# Side-chain choices in a nanobody against a Luteibacter DUF190 protein

The target was a DUF190 domain-containing protein from Luteibacter. Its site combined helices, strands and a loop, with aromatic and aliphatic side chains lying among charged ones.

Target sequence: MLIVSYKPFPGKRQALLDLLANHHRTARAQGRLGTERPWLGEGVNGEVVFVVGIDAVESLEAIWEDELLQDIEAAIAGVARMVPLRSVVEADAAFVDLAALPVRGV

Starting nanobody sequence: QVQLQESGGGLVQAGGSLRLSCTTSGLPVSFNILSWFRQAPGEEREFVGAINVVEDRTDYADSVKGRFTISRDNAKNTFYLQMNSLKTEDTAVYYCAAGRSLGKEVRVKPQYWGQGTQVTVSS

Predicted complex (target, then binder):
């Protein structure tokens, strides 16, 4: 299981959500992910938290080395930065309640 | 296409200062480690310092600690190496590089490298 947290740049939230969904659909279509649905949530301060099932580091390394997935990740870098999960205020609690967001096409 | 480009190298007298820049383009969001290495003629490339930009953590080689500082300007996709109290042994080609860490590590094997910029420290 992988949890990645993002802070979208001003006005870029929807672009980030679309790119994350595209990245997931592409990686799954390439057989790099299992069949589990990803989870997407939003923090009160506008953070986007993405939860995806990855069973092995080798699968993540393959995603990182794939040319098409790298292009999508470069586009994500243009609309958001990564942040540590601890910086999302909701993640500092026994019950983490994030506003659920749809992952389009998944 | 990932590109890293150094600038700011040159000739400086011992005890002087110099600031190197590295501008990045096309870098995937997962590349959270930005680093500086250097290589003197006939020597292997050696680690100078790095930053984990997600964790805001730095690490420096013992030989430069207290004299060199890494900083960044996210708006310009640029990170810097401020070199103070330069010594003749700091003479080298300086390379910026980018890598990935899953955790809080700061020293990782880079995947992408710049072309290098020459720094010459004269006595």
């Amino acid at each position: 299981m992988l949890i990645v947290s993002y802070k979208p740049f001003p006005g870029k939230r929807q672009a980030l959500l679309d790119l994350l969904a595209n990245h997931h659909r592409t990686a799954r279509a390439q057989g790099r992910l299992g069949t589990e649905r990803p989870w997407l949530g939003e923090g009160v301060n506008g953070e986007v938290v993405f939860v995806v099932g990855i069973d092995a580091v080798e699968s993540l390394e393959a995603i990182w080395e794939d040319e098409l997935l790298q292009d999508i990740e470069a586009a994500i870098a243009g609309v958001a930065r990564m942040v540590p999960l601890r910086s999302v205020v909701e993640a500092d609690a026994a019950f983490v309640d994030l506003a659920a967001l749809p992952v389009r096409g998944v | 296409q990932v590109q890293l480009q150094e600038s700011g190298g040159g000739l400086v007298q011992a005890g002087g200062s110099l600031r190197l820049s590295c501008t990045t383009s096309g870098l995937p969001v997962s590349f959270n480690i930005l680093s500086w290495f250097r290589q003197a003629p006939g020597e292997e490339r050696e680690f100078v310092g790095a930053i984990n930009v997600v964790e805001d953590r730095t690490d420096y080689a013992d030989s430069v600690k207290g004299r060199f500082t890494i900083s960044r300007d996210n708006a310009k996709n640029t990170f810097y190496l401020q070199m103070n109290s330069l010594k003749t042994e700091d003479t080298a080609v300086y390379y910026c590089a980018a890598g990935r860490s899953l955790g809080k590590e700061v020293r990782v094997k880079p995947q992408y490298w710049g072309q290098g910029t020459q720094v010459t420290v004269s006595s």

Residues are numbered sequentially along each chain, not by an antibody scheme. All structures and outcomes were computed, and none was checked by experiment.

In the starting model, the nanobody's CDR1 loop lay against target residues including Trp64, Glu73, Ile76 and Ala77. CDR2 covered the target's Met82, Val83 and Pro84 and paired with its Arg86, while CDR3 reached its Leu60, Trp64 and Gln70. Each variant was made by editing the best nanobody so far, called the parent sequence, and was compared with it.

## CDR1 and its neighbours around the target's Trp64 and Met82

Ser30→Phe increased predicted affinity. The CDR1 serine had rested against the target's Trp64 and hydrogen-bonded to its Glu73. Phenylalanine gave up that bond but packed against the target's Trp64, Glu73 and Met82, and binder Val29 also gained packing with Glu73. Covering this surface with a broad ring was probably worth more than one hydrogen bond. This variant became the parent sequence.

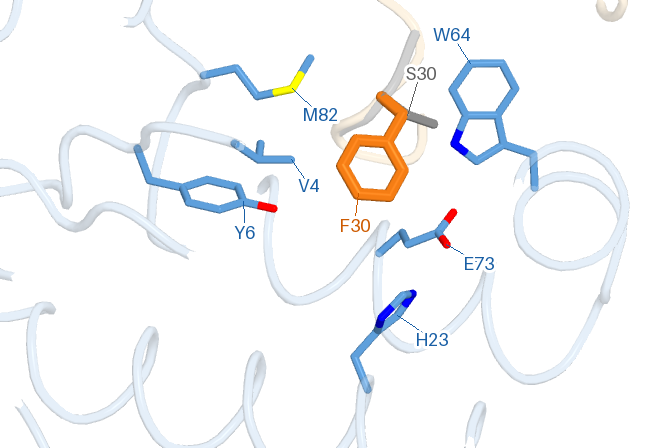
Ser30→Phe near the target's Trp64, Glu73 and Met82, with the old side chain gray, the new one orange and target residues blue. Here and below, any dashes link polar atoms that lie close in one sampled model; the description keeps to bonds found in a majority of the models.

With Asn32→Lys + Tyr112→Trp, predicted affinity fell sharply. Lys32 settled against the target's Met82, which asparagine had only grazed, and binder Val29 reached it too. In CDR3, however, tryptophan lost the tyrosine's hydrogen bond to target Gln70 and made little contact in return. Either edit could have been responsible, and neither was kept.

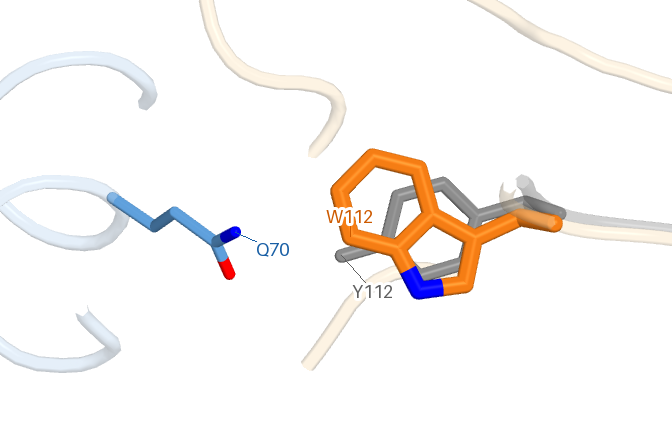
Tyr112→Trp beside the target's Gln70.

Phe30→Gln decreased predicted affinity. Glutamine stayed against the target's Trp64 and Glu73 and hydrogen-bonded to the latter, but no longer reached its Met82. The binder also lost Val29's packing with target Glu73 and Tyr112's bond to target Gln70. A polar contact again seemed a poor substitute for the ring.

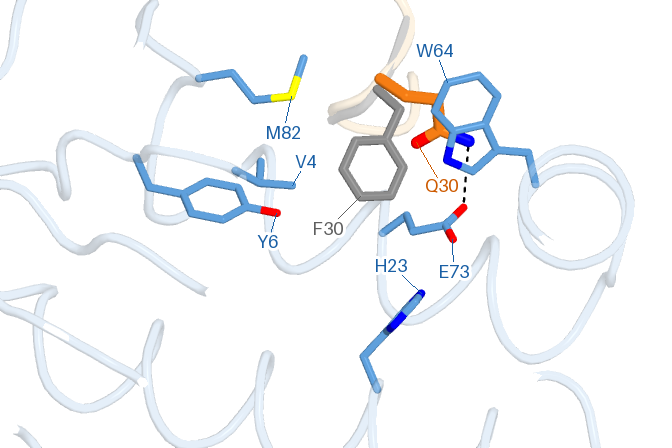
Phe30→Gln among the target's Trp64, Glu73 and Met82.

Predicted affinity fell steeply for Phe30→Leu + Glu55→Gln. Leucine touched the same target residues as phenylalanine had. In CDR2, neutral glutamine lost the salt bridge to the target's Arg86, and binder Lys104 no longer sat near that like charge. The missing bridge was a plausible cost, but this pair could not separate it from the loss of the ring.

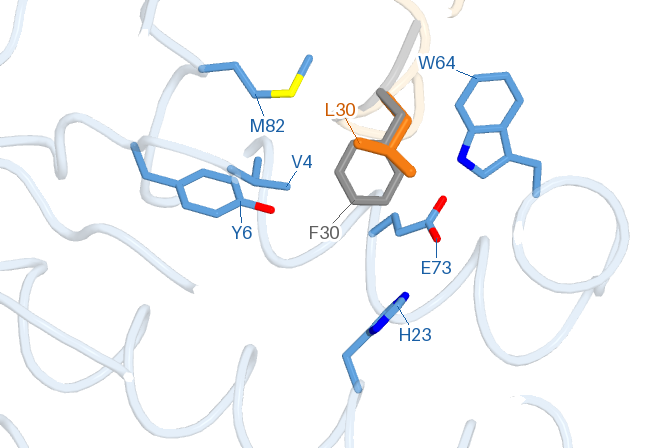
Phe30→Leu with the target's Trp64, Glu73 and Met82.

Phe30→Asn + Asn32→Ser lowered predicted affinity. Asn30 only brushed the target's Trp64, Glu73 and Met82, and Ser32 had no lasting contact. Binder Pro28 and Tyr112 both lost their contacts with target Gln70. The smaller side chains appeared to leave this surface poorly covered.

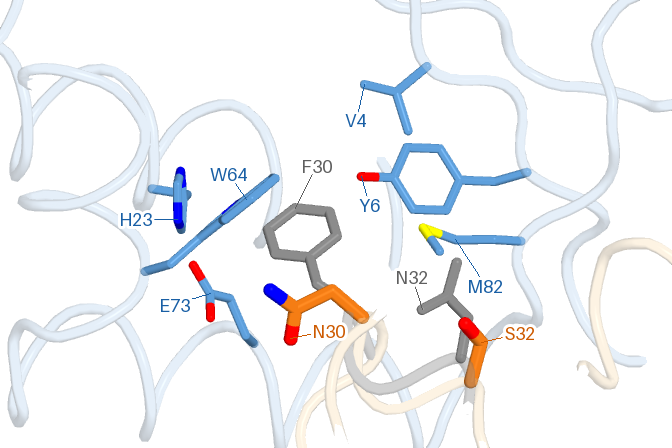
Phe30→Asn + Asn32→Ser near the target's Trp64, Glu73 and Met82.

## CDR3, CDR1 and the site's charged residues

Predicted affinity rose with Leu102→Val + Gln111→Lys. The shorter valine kept contact with the target's Trp64 but let go of its Leu60, and binder Val29 lost contact with target Tyr6. Gln111 had scarcely reached the target's Glu65 and Gln70, whereas lysine formed a salt bridge with Glu65. A long, positive side chain suited this acidic helix and may explain the gain, although neither edit was tested alone. Both joined Phe30 in the parent sequence.

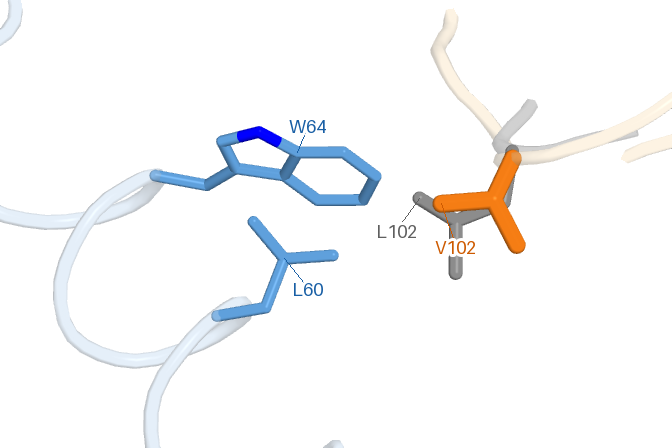
Leu102→Val beside the target's Leu60 and Trp64.

Phe30→Asn + Lys111→Ala brought a decrease in predicted affinity. Asparagine again made only glancing contacts, and alanine could not pair with the target's Glu65. A salt bridge that binder Arg100 had made to the same glutamate in the parent sequence also disappeared. Binder Val29 regained target Tyr6, apparently too little to offset the lost packing and charge pairing.

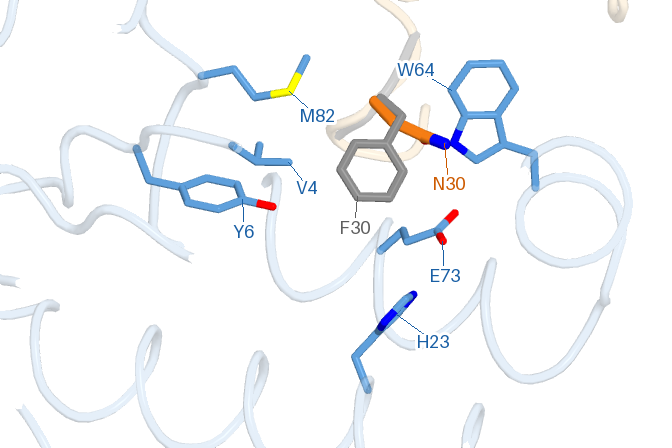
Phe30→Asn among the target's Trp64, Glu73 and Met82.

For Phe30→Ser + Lys104→Arg, predicted affinity decreased. Serine recovered its hydrogen bond to target Glu73 but packed only against the target's Trp64. Lys104 had been close to the positively charged target Arg86, while arginine made no stable contact. Any relief from repulsion came with the loss of binder Glu55's salt bridge to that same Arg86.

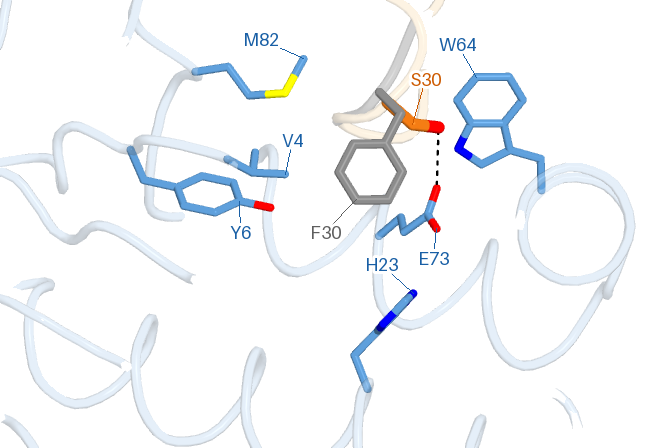
Phe30→Ser near the target's Trp64, Glu73 and Met82.

Ser101→Tyr reduced predicted affinity. Both the small serine and the large tyrosine merely skimmed the target's Trp64, so the added ring bought no real packing. Binder Val29 regained contact with target Tyr6. The contacts did not explain the decrease.

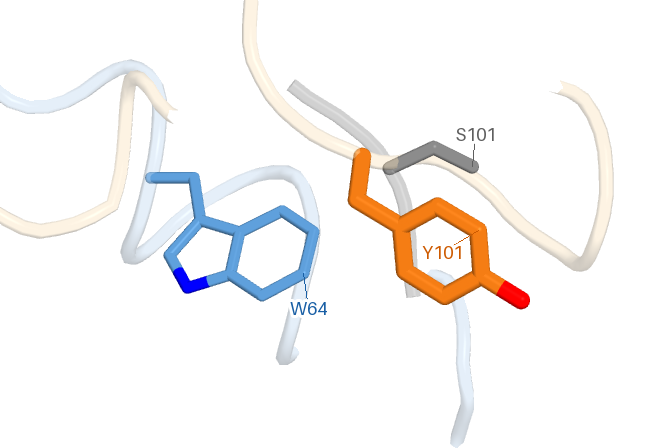
Ser101→Tyr beside the target's Trp64.

## Along CDR1 and the facing helices

Leu27→Phe + Asn32→Leu produced a large fall in predicted affinity. In the parent sequence, Leu27 had lightly touched the target's Ala74 and Ala77, and Asn32 its Met82. The variant could not be placed on the target with confidence, so its contacts, and the reason for the fall, remained uncertain.

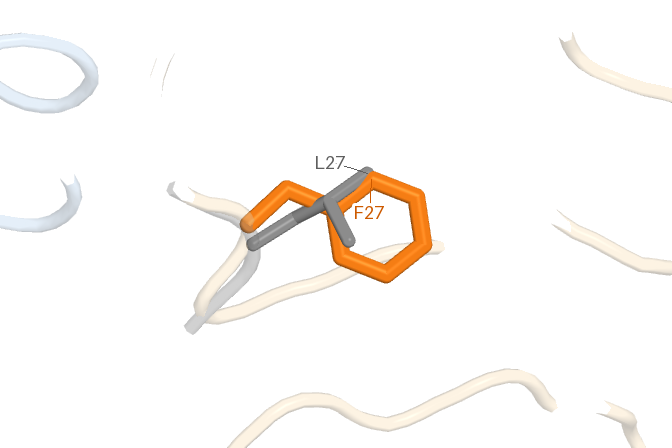
Leu27→Phe, with no target residue close enough to be drawn.

With Phe30→Ile + Lys104→Met, predicted affinity decreased greatly. Isoleucine kept contact with the target's Trp64 but lost its Glu73 and Met82. Methionine removed the like charge near target Arg86 without finding a partner, and binder Arg100 lost its hydrogen bond to the backbone of target Trp64. A compact, branched side chain may have been unable to span the ring's footprint, though the two edits were not separated.

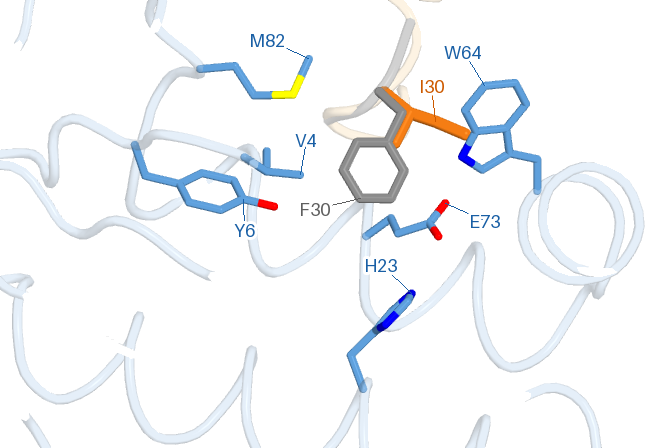
Phe30→Ile with the target's Trp64, Glu73 and Met82.

Predicted affinity fell after Leu27→Ile. Both isomers made only marginal contact with the target's Ala74 and Ala77, yet binder Arg100 lost its bond to the backbone of target Trp64. Moving the branch point closer to the main chain may have shifted how the loops sat, even from a peripheral position.

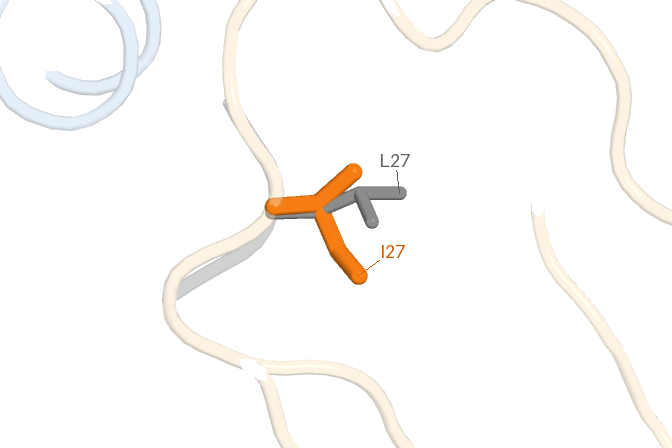
Leu27→Ile, with no target residue near enough to appear.

Val29→Leu + Phe30→Ser sharply lowered predicted affinity. Leu29 kept the backbone hydrogen bond to target Glu73 and the contacts with the target's Ile76 and Ala77. It stopped packing against Glu73 but reached the target's Tyr6 and Met82, while Ser30 returned to its small footprint. Extra reach at position 29 did not appear to replace a ring at position 30.

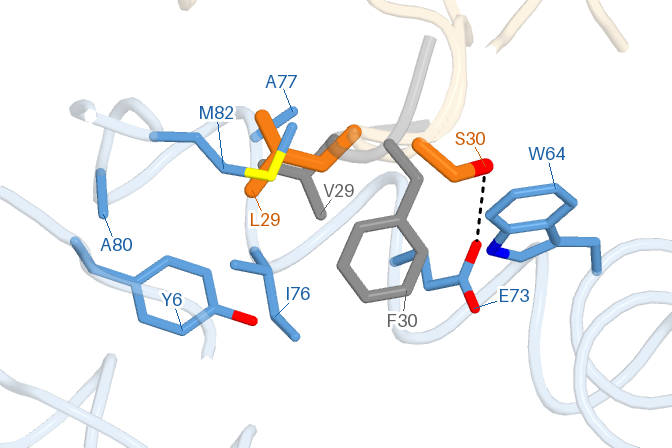
Val29→Leu + Phe30→Ser among the target's Tyr6, Trp64, Glu73, Ile76, Ala77 and Met82.

Phe30→Arg caused a large decrease in predicted affinity. Arginine formed a salt bridge with the target's Glu73, bonded to the backbone of its Trp64, and lay against both of these and its Gln70. However, it left target Met82, and the binder lost Val29's packing with target Glu73 and Arg100's bond to target Trp64. The new polar contacts seemed to come at the expense of existing ones, so matching a nearby charge was not enough.

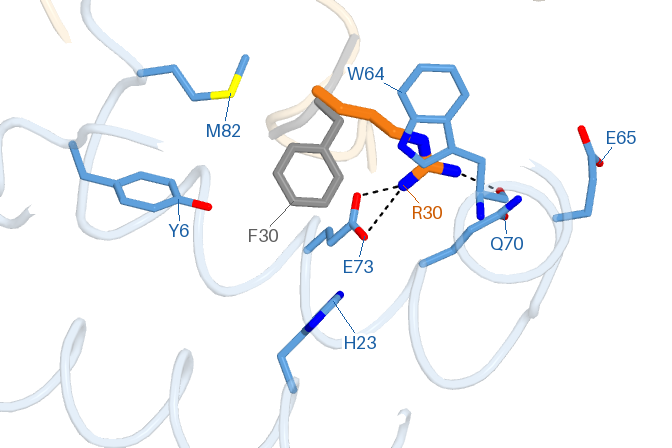
Phe30→Arg near the target's Trp64, Gln70, Glu73 and Met82.

Predicted affinity fell steeply with Phe30→Leu alone. Leucine retained the target's Glu73 and Met82 but this time lost its Trp64, while binder Val29 regained target Tyr6. Hydrophobicity was therefore insufficient at position 30, and the ring's size and flat shape probably mattered. The result also cautioned against blaming Glu55→Gln for the earlier paired loss.

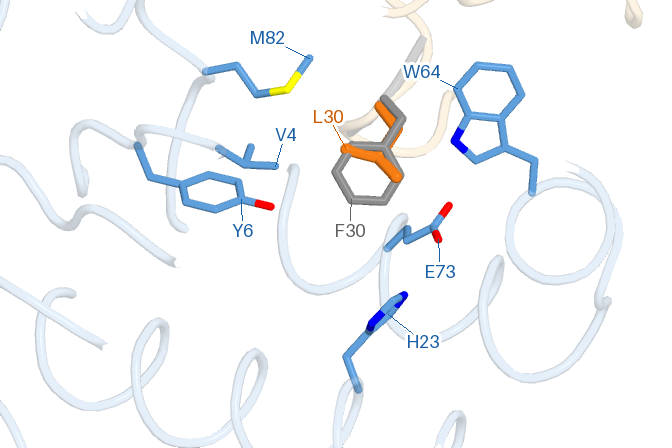
Phe30→Leu among the target's Trp64, Glu73 and Met82.

## Where CDR3 and CDR1 meet at the target's Trp64

Arg100→Pro + Tyr112→Val increased predicted affinity. Proline stayed against the target's Trp64 but gave up arginine's hydrogen bond to that residue's backbone and its salt bridge to target Glu65. Valine lost the bond to target Gln70. Meanwhile CDR1 gained packing: Val29 with target Tyr6, Phe30 with target His23, and Asn32 with target Met82. Proline restricts the backbone and both edits removed bulk, so together they may have let CDR1 seat more closely. Both entered the parent sequence.

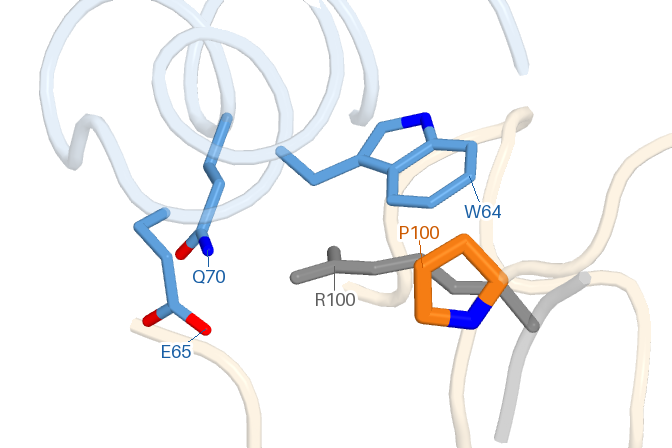
Arg100→Pro beside the target's Trp64, Glu65 and Gln70.

With Phe30→Ser + Pro100→Arg, predicted affinity fell greatly. Serine bonded to target Glu73 again, and arginine recovered its polar contacts with the target's Trp64 and Glu65. But the ring's packing with the target's His23, Glu73 and Met82 vanished, as did binder Asn32's contact with target Met82 and binder Lys111's salt bridge to target Glu61. The restored polar bonds apparently could not repay these losses, and the variant was set aside.

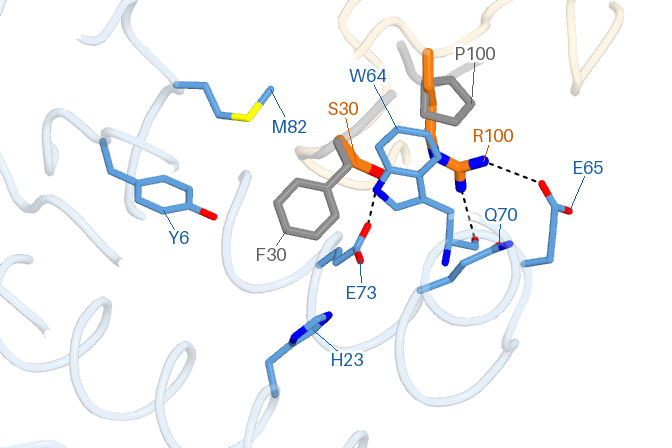
Phe30→Ser + Pro100→Arg with the target's His23, Trp64, Glu65, Glu73 and Met82.

## The interface as a whole

The best design carried Ser30→Phe + Arg100→Pro + Leu102→Val + Gln111→Lys + Tyr112→Val. Its predicted affinity was far higher than that of the starting nanobody, and its interface was modelled with confidence.

Final nanobody sequence: QVQLQESGGGLVQAGGSLRLSCTTSGLPVFFNILSWFRQAPGEEREFVGAINVVEDRTDYADSVKGRFTISRDNAKNTFYLQMNSLKTEDTAVYYCAAGPSVGKEVRVKPKVWGQGTQVTVSS

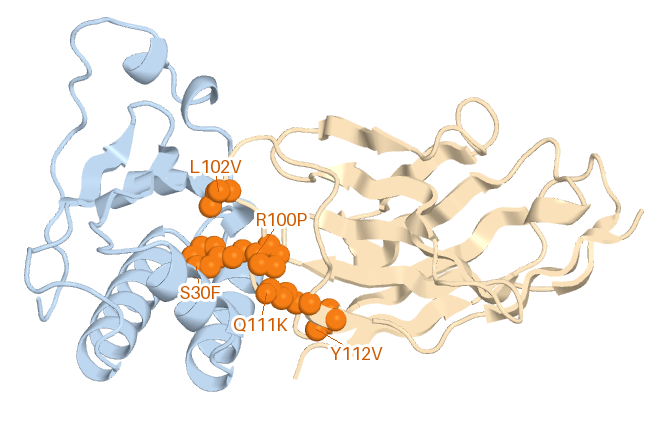
The whole final complex, with the target pale blue, the binder pale orange and the side chains that differ from the start as orange spheres.

Most clearly, the predictions favored phenylalanine at binder position 30, spanning the target's His23, Trp64, Glu73 and Met82. Every variant that replaced it, whether with a polar, charged or aliphatic residue, had lower predicted affinity, although no other aromatic residue was tried. Binder Pro28, Val29 and Asn32 completed the CDR1 surface. In CDR2, the best model retained a small hydrophobic Val54 against the target's Met82, Val83 and Pro84, and an acidic Glu55 opposite its Arg86.

In CDR3, the predictions favored compact nonpolar residues at positions 100 and 102 against target Trp64, lysine at 111 facing the target's Glu61 and Glu65, and valine at 112. These arrived in pairs, so their individual contributions remained unknown. The predictions argued against tyrosine at binder position 101 and against the variants that altered Leu27 or Asn32. Above all, they disfavored trading the ring at position 30 for an extra hydrogen bond or salt bridge.